Client: The target is a PadR family transcriptional regulator from Actinoplanes rishiriensis.

Target sequence: MQRVDTTQLLKGVLDLAVLAVLRDEDGYGYDILRRLRAAGLDDVGDASVYGTLRRLFNAGFLNTYVVPSDEGPHRKYYALNAAGRAELQRSGKIWQGFASIMEDLLRDRGAA

Starting antibody Fv, numbered sequentially along each chain: VH: QVQLQQSDAELVKPGASVKISCKASGYIPPDDDIHWVKQKPEQGLEWIGYINLFDGYAKYNEKFKGKATLTADKSSSTAYMQLNSLTSEDSAVYFCKMTHILYWGQGTTLTVSS VL: DIVMTQSQKFMSTSLGNRVSVTCKASQNIEGYLAWFQQKPGQSPKTLIYSATKRFSGVPDRFTGSGSGTDFTLTINNVQSEDLAEYFCQQAFQLPFTFGGGTKLEIK

In silico complex, binder last:
């Protein structure tokens, strides 16, 4: 697995990354962290994920539910609601446009 | 299992302040919060706000901004709610709750009386 | 704010009967609804979470149903210990809000 140091880049896009992970499947905090790291964001930490989940929930993009457990801690799951799905599409399009601009700017124009 | 133990009933005079505690025992996930709820006799329940025990972040119902102040002590796993400028309208039972819907404290009765 | 309405303040029934407590949300809350039981002088106890799922230790004669805006708590085979007030709460968006409650009397 290729390790990616994205600390500074993540400051601008972690909301979008969390929304994208939750589009695929509901998750609890540690599960979401594991899925982000499996996607190559190895430097993302617990505090950043939990802070992002709080921000997205307070903005009305997520809902939470609890799965009680007899054998371990209960799990607070996060789910993308309709507003969150709309925000993912909106922010995703903006990111794709930005990424295209950055790809053009970073293109090697004088390959030696 | 999480258990929530609240401080004892309070009898206070109008204009005073009171600080109610809620001690959590058991494992508490970092993203779980202590929520506060007000219940007056013959009236419904009102959500006051929440606080995270890990980092002290608090979010308030706009109705209670200025009335309630939420704080936390991570080392003792205790959340506090201070109610200011008390009037008879603040007389109620106050509950803390964990995981916003599952675990309720036993309640703290506040009586504001001349 | 999402208004939660329990149109019946009081309900009276006999032991063994089936009763339904209703709760209506002012907007779509999907399935993010909980039901609580509160006996006199006690704190609320969670009965149902996620609209339909029973909390641990809750008898199976309590069932939750509904989604969107209309929700029902059904109590089958009512027992004497079911004398209580029943509240719904939406957990869809802040501020969380509660229904006004339904008091069940048993005769």
């Amino acid at each position: 697995m290729q390790r990616v140091d994205t600390t500074q880049l993540l400051k601008g896009v972690l909301d979008l990354a969390v929304l994208a992970v939750l589009r695929d499947e509901d998750g609890y905090g540690y599960d979401i962290l594991r899925r982000l790291r499996a996607a190559g964001l190895d430097d993302v930490g617990d505090a950043s994920v939990y802070g992002t989940l709080r921000r997205l929930f307070n903005a009305g993009f997520l809902n939470t539910y609890v799965v009680p457990s007899d054998e371990g801690p209960h799990r607070k799951y996060y789910a993308l609601n309709a507003a969150g799905r709309a925000e993912l599409q909106r922010s995703g399009k903006i990111w794709q446009g930005f990424a295209s601009i950055m790809e053009d700017l970073l293109r090697d124009r004088g390959a030696a | 299992q999480v258990q929530l133990q609240q401080s004892d009933a309070e009898l206070v005079k109008p204009g005073a302040s009171v600080k109610i505690s809620c001690k959590a025992s058991g494992y508490i996930p970092p993203d779980d919060d202590i929520h506060w709820v007000k219940q007056k006799p013959e009236q419904g329940l009102e959500w006051i706000g929440y606080i995270n025990l890990f980092d002290g972040y608090a979010k308030y119902n706009e109705k209670f901004k200025g009335k309630a102040t939420l704080t936390a002590d991570k080392s003792s796993s205790t959340a506090y709610m201070q109610l200011n400028s008390l009037t008879s309208e603040d007389s109620a039972v106050y509950f803390c709750k964990m995981t916003h819907i599952l675990y309720w404290g036993q309640g703290t009765t506040l009586t504001v009386s001349s | 704010d999402i208004v939660m309405t329990q149109s019946q303040k009081f309900m009276s029934t006999s032991l063994g009967n089936r009763v339904s407590v209703t709760c209506k949300a002012s907007q779509n809350i999907e399935g993010y609804l909980a039901w609580f039981q509160q006996k006199p002088g006690q704190s609320p106890k969670t009965l149902i979470y996620s609209a339909t799922k029973r909390f641990s230790g809750v008898p199976d004669r309590f069932t939750g149903s509904g989604s969107g805006t209309d929700f029902t708590l059904t109590i089958n085979n009512v027992q004497s210990e079911d004398l209580a007030e029943y509240f719904c709460q939406q957990a869809f968006q802040l501020p969380f809000t509660f229904g006004g409650g339904t008091k069940l009397e048993i005769k």

Consultant: Every structure and effect here is computed, judged at the predicted interface rather than measured.

Client: Rank heavy D31->E with heavy T99->M against the starting design: which binds more strongly?

Consultant: The starting design is predicted to bind more strongly. Heavy D31, in CDR-H1, lies against target Y50 and Y78 and hydrogen-bonds to Y78 and, through backbone, to K76. Glutamate touches Y50 and K76 but loses those bonds, perhaps because it is too long. In CDR-H3, heavy M99 keeps threonine's contact with target V66 and adds H74.

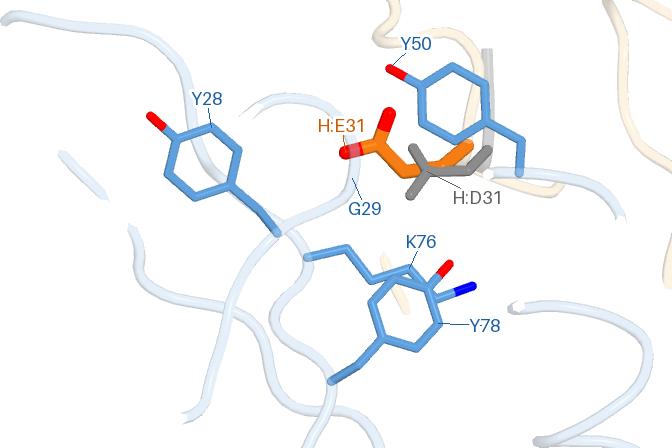
Heavy D31->E near target Y50, K76 and Y78, with the old side chain gray, the new one orange and target residues blue. In every panel, a dashed line is a polar contact in that particular model; some don't hold up in repeat predictions, and the text doesn't count them.

Client: Describe the change in predicted affinity from heavy Y57->S with heavy L102->M.

Consultant: Predicted affinity falls sharply. Heavy Y57, in CDR-H2, rests against target R54 and hydrogen-bonds to N58, while heavy L102, in CDR-H3, meets target V66. The variant cannot be placed reliably, so lost ring contact is only a possible cause.

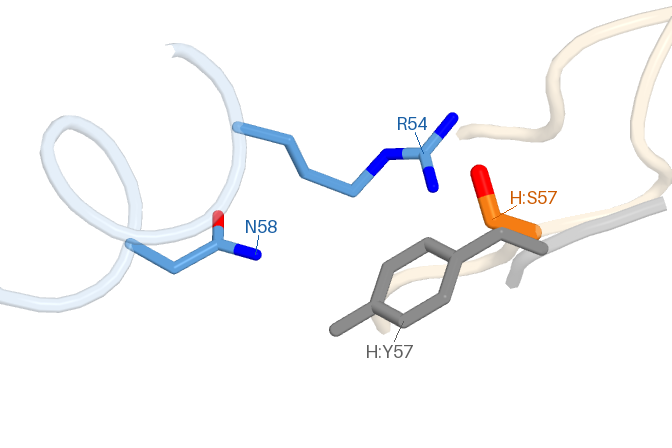
Heavy Y57->S near target R54 and N58, with the variant laid onto the earlier design's pose.

Client: I'm curious whether heavy T99->E with heavy H100->P holds the target more firmly than the running best.

Consultant: No, about as firmly in the prediction, so neither is kept. Heavy E99 gives up target V66. Heavy H100 only grazes target T64 and V66, whereas proline settles against V66 and K76. Light F55 also loses target P68. The gains and losses may cancel.

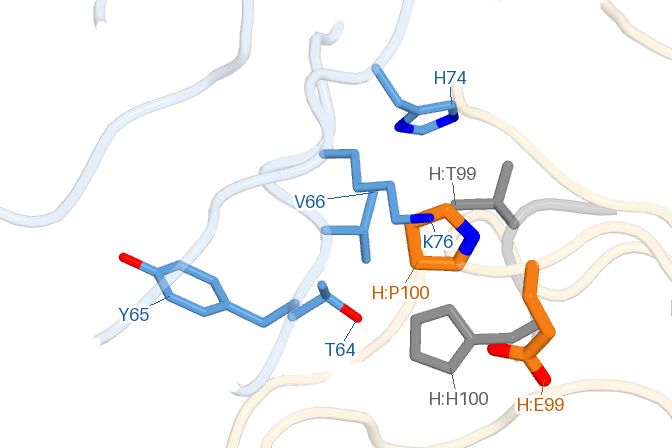
Heavy T99->E and H100->P near target T64, V66, H74 and K76.

Client: How does heavy Y57->N with light F55->Y rank against the running best?

Consultant: The running best is predicted to bind far more strongly. Heavy N57 only brushes target R54 and lacks the bond to N58. In CDR-L2, light Y55 preserves the contact with target P68, and light S56 gains a hydrogen bond to target D70. That points to the missing heavy-chain ring, without isolating it.

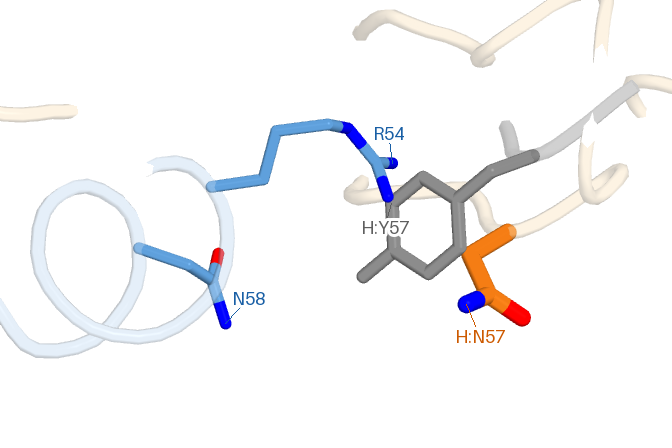
Heavy Y57->N beside target R54 and N58.

Client: What happens to predicted affinity with heavy T99->Y and light Y32->F?

Consultant: Predicted affinity falls. Heavy Y99 trades target V66 for H74. Light Y32, in CDR-L1, lies along the target strand at N63, T64 and Y65, but phenylalanine retains only N63. The hydroxyl may help seat the ring.

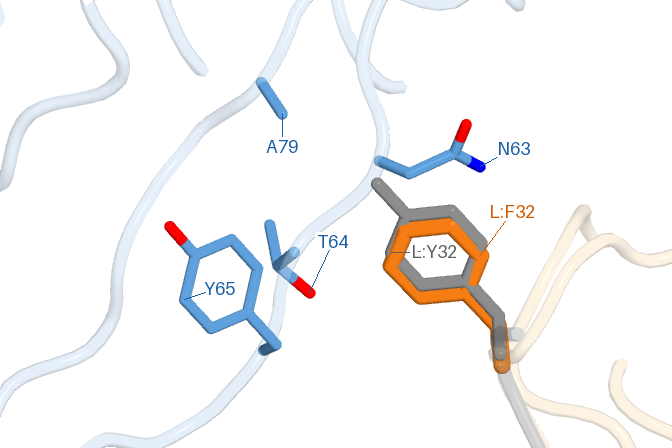
Light Y32->F near target N63, T64, Y65 and A79.

Client: Does heavy H100->Y with light L94->F leave the target bound more firmly?

Consultant: No, much less firmly, according to the prediction. These enlarge the loosely engaged heavy H100 and light L94, the CDR-L3 residue against target F57. Crowding is conceivable, but no dependable binding arrangement emerges to show it.

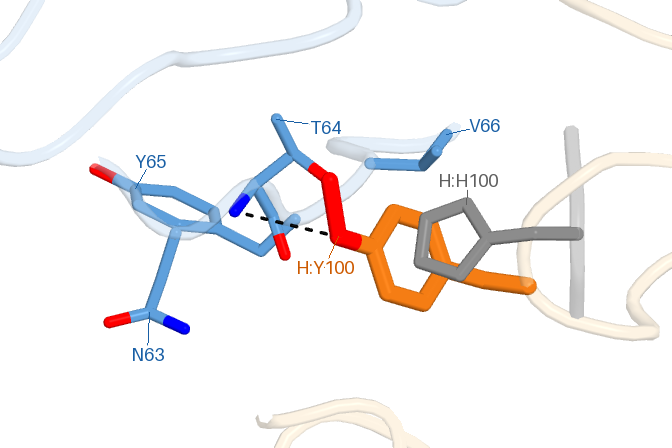
Heavy H100->Y near target N63 through V66.

Client: Which binds more strongly, heavy Y50->R with light S50->V or the running best?

Consultant: The running best, by a wide predicted margin. Heavy R50 swaps tyrosine's hydrogen bond to target N58 for contact with F57. Light V50 meets target Y65 more fully than serine, and light Y49 gains target V67. However, heavy D33 loses its salt bridge to target K76, and heavy Y57 loses target R54 and N58. Extra positive charge may be unwelcome near these basic residues.

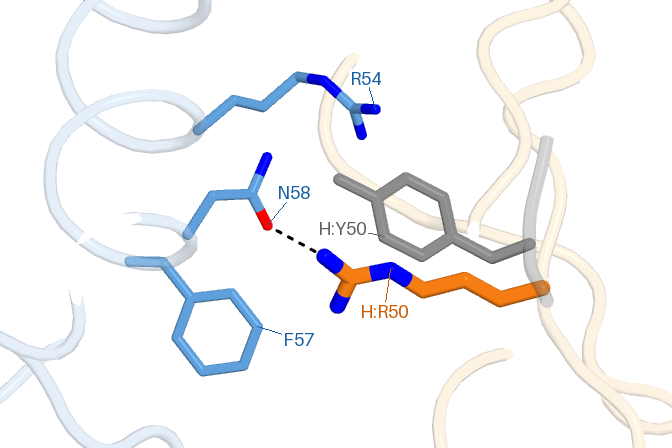
Heavy Y50->R near target R54, F57 and N58.

Client: Describe the predicted effect of heavy L102->D with light Y32->L.

Consultant: Predicted affinity drops steeply, and the binder's position becomes uncertain. Aspartate puts charge where leucine meets the nonpolar target V66, and light L32 lacks the flat ring that covers target N63 through Y65. Either could be costly.

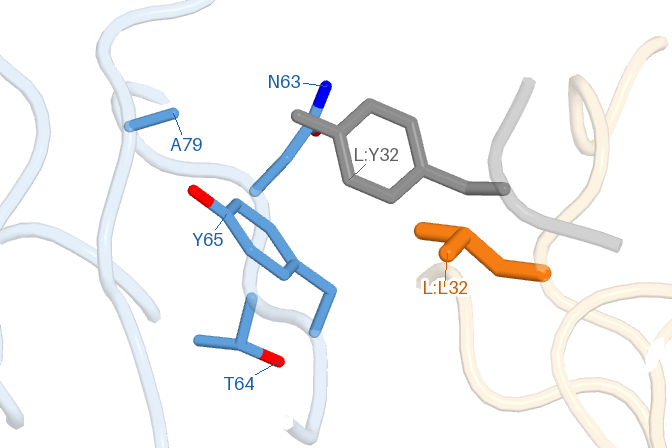
Light Y32->L near target N63, T64, Y65 and A79.

Client: Would heavy H100->S with heavy L102->R grip more firmly?

Consultant: No, the predicted grip is far weaker. Heavy S100 only skims target V66 and H74, and heavy R102 has no stable contact in place of leucine's with V66. Light Y49 gains a hydrogen bond to that valine's backbone, but light Y32 loses target T64. The valine seems to prefer nonpolar neighbors.

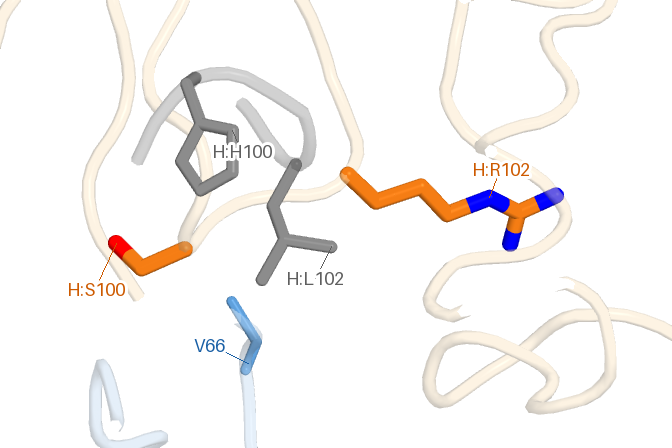
Heavy H100->S and L102->R near target V66, with the old binder laid onto the new pose.

Client: Rank heavy D31->M with light Y32->N against the running best.

Consultant: The running best is predicted to be much stronger. Methionine cannot reproduce aspartate's side-chain bond to target Y78, and asparagine offers the target strand less surface than tyrosine. That is inference, since the variant has no trustworthy placement.

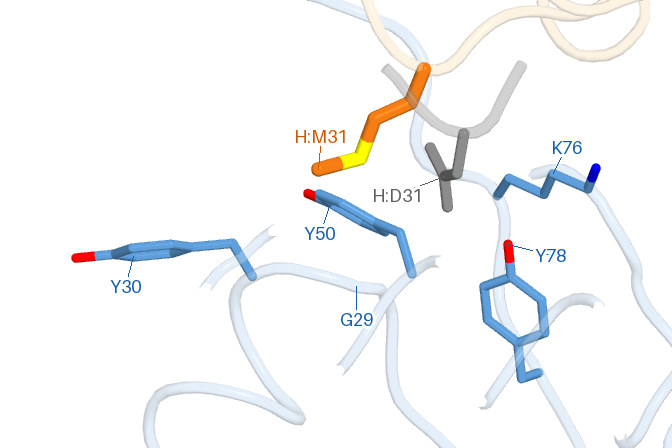
Heavy D31->M near target Y50, K76 and Y78, with the variant laid onto the earlier design's pose.

Client: How does predicted affinity respond to light Y32->D with light F96->N?

Consultant: It falls a long way, with no convincing model of the complex. Small polar groups replace the ring along target N63 through Y65 and the CDR-L3 ring against target F57, plausibly leaving both surfaces poorly covered.

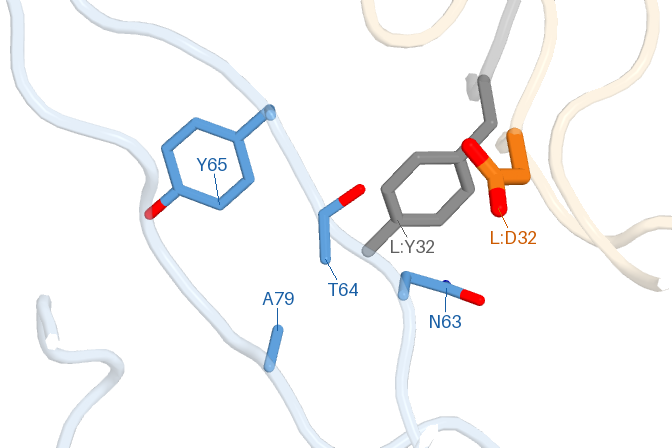
Light Y32->D near target N63, T64, Y65 and A79.

Client: I'd like to know whether light Y49->M with light Q93->R binds more firmly.

Consultant: Yes, more firmly in the prediction, and this variant becomes the running best. Light Y49, a framework residue, leans on target P68, while methionine just reaches V66. In CDR-L3, light Q93 has no stable contact, and arginine grazes target G60. Heavy L102 loses target V66. These contacts don't explain the gain.

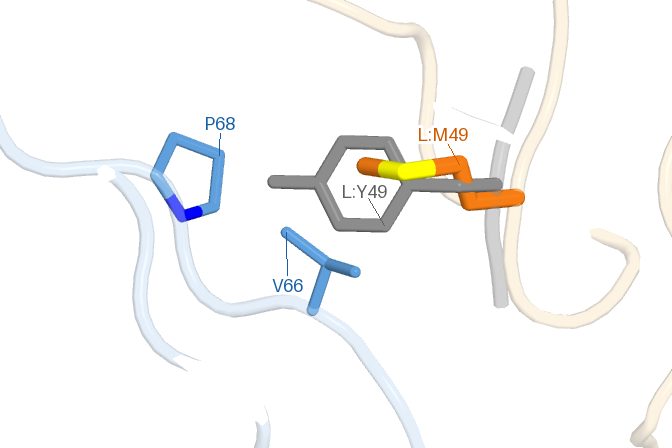
Light Y49->M near target V66 and P68.

Client: Which is stronger, heavy H100->L with light L94->Y or the new running best?

Consultant: The variant is predicted to be stronger, and both mutations carry forward. Heavy H100 has no lasting contact by now, whereas leucine nestles against target T64, Y65, V66 and K76. Light Y94 keeps leucine's partner, target F57, and light M49 gains target P68. Heavy T99 loses target V66, and heavy Y50 and Y57 lose their bonds to target N58. A midsized nonpolar group may fit this strand better than the tyrosine or serine tried earlier, though light Y94 could share the credit.

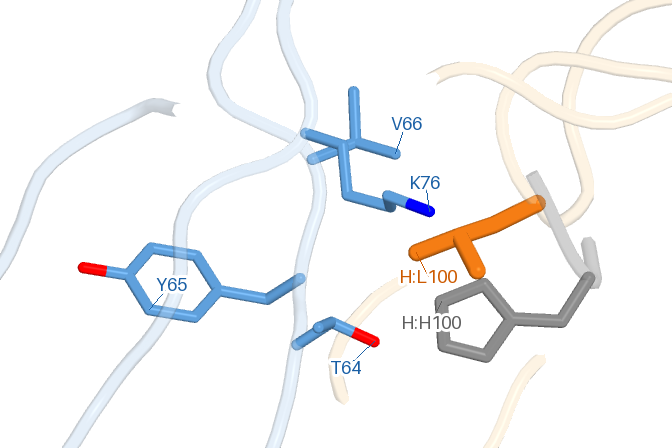
Heavy H100->L near target T64, Y65, V66 and K76.

Client: Describe the change in predicted affinity from heavy D31->V with heavy L102->Y.

Consultant: Predicted affinity falls heavily. Heavy V31 touches target Y50, K76 and Y78 but makes none of aspartate's hydrogen bonds. Heavy L102 now contacts target V66 and H74, and tyrosine keeps only V66. Heavy Y57 regains its bond to target N58, but heavy P30 loses target Y50 and heavy L100 loses target T64 and Y65. Both loops appear less well seated.

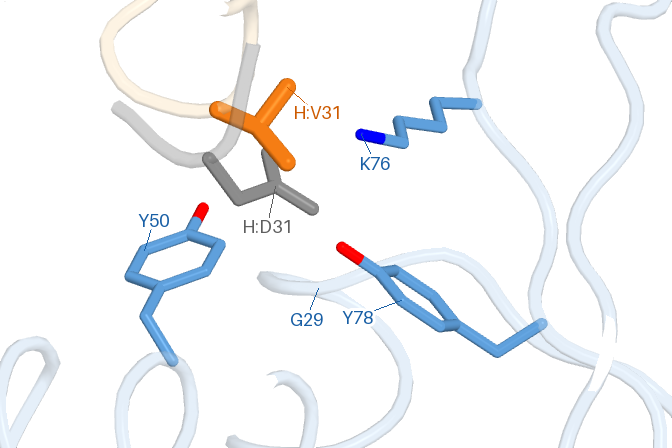
Heavy D31->V near target G29, Y50, K76 and Y78.

Client: Is the target held more firmly with heavy D31->F and light F55->L?

Consultant: No, far less firmly, the prediction suggests. A bulky ring replaces the hydrogen-bonding aspartate, and light position 55 loses the ring that now meets target H74. With no reliable placement, I can't separate their effects.

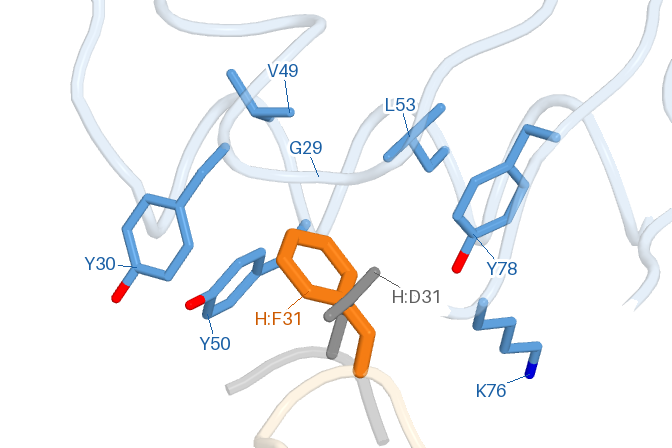
Heavy D31->F near target Y30, Y50, L53, K76 and Y78.

Client: Rank heavy Y57->H with light A91->V against the running best.

Consultant: The variant is predicted to bind more strongly and becomes the running best. Histidine keeps tyrosine's contact with target R54 and adds a hydrogen bond to it. Unlike serine or asparagine, it retains a ring, which may suit arginine's flat end. In CDR-L3, light V91 brushes target T64 where alanine has no stable contact. Heavy I101 gains target V66, while heavy L100 loses target K76. Either mutation could drive the gain.

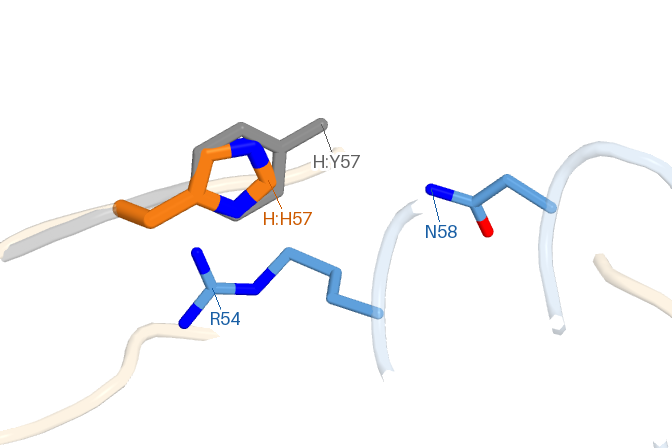
Heavy Y57->H beside target R54 and N58.

Client: What is the predicted effect of light Y32->N with light S50->G?

Consultant: Predicted affinity falls. Light N32 touches and hydrogen-bonds to target N63, and light E30 also gains a bond there, but tyrosine's reach to T64 and Y65 disappears. Glycine loses serine's faint contact with target Y65. Heavy I101 and light M49 lose target V66, and light F55 loses target H74. The new bonds apparently don't repay the lost coverage.

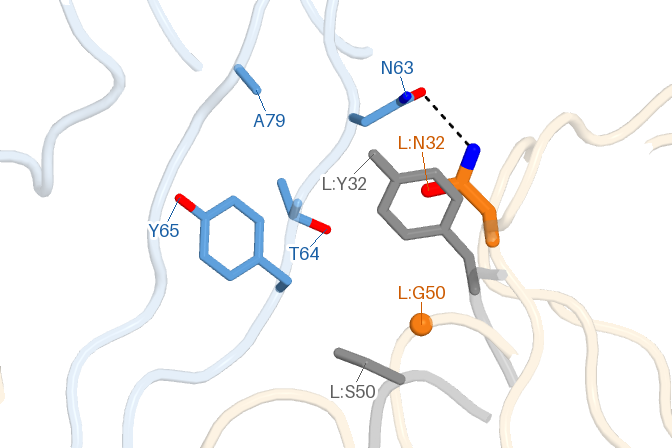
Light Y32->N and S50->G near target N63, T64, Y65 and A79.

Client: Which design comes out best overall?

Consultant: The one carrying heavy Y57->H and H100->L with light Y49->M, A91->V, Q93->R and L94->Y. It is predicted to bind far more strongly than the start, with a confidently modelled interface.

Final sequence: VH: QVQLQQSDAELVKPGASVKISCKASGYIPPDDDIHWVKQKPEQGLEWIGYINLFDGHAKYNEKFKGKATLTADKSSSTAYMQLNSLTSEDSAVYFCKMTLILYWGQGTTLTVSS VL: DIVMTQSQKFMSTSLGNRVSVTCKASQNIEGYLAWFQQKPGQSPKTLIMSATKRFSGVPDRFTGSGSGTDFTLTINNVQSEDLAEYFCQQVFRYPFTFGGGTKLEIK

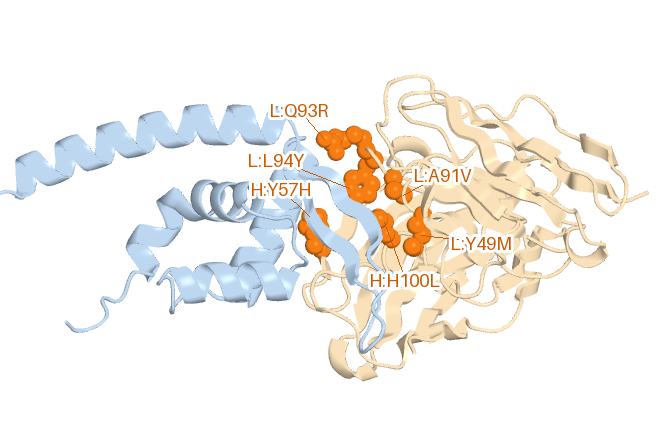
The whole final complex, with the target pale blue, the binder pale orange and side chains that differ from the start as orange spheres.

Client: What does this target want from a binder?

Consultant: The predictions favor broad, mostly nonpolar coverage of the target strand from N63 to V66. Light Y32 supplies a tyrosine ring, and heavy L100, I101 and L102 and light M49 gather around target V66. Aromatic rings suit the surroundings: light Y94 and F96 at target F57, light F55 at target H74, and heavy Y27 at target P73.

They also favor specific polar partners: heavy D31 for target K76 and Y78, heavy D33 and D55 for salt bridges to target K76 and R54, and heavy H57 as a hydrogen-bonding ring at target R54. In the final model, the long light R93 hydrogen-bonds to the backbone of target G60 and L62.

Since mutations come in pairs, individual preferences remain inferences. Still, the predictions argue against replacing heavy D31, heavy L102 or light Y32, putting arginine at heavy 50, removing the ring at heavy 57, or giving up strand coverage for extra hydrogen bonds.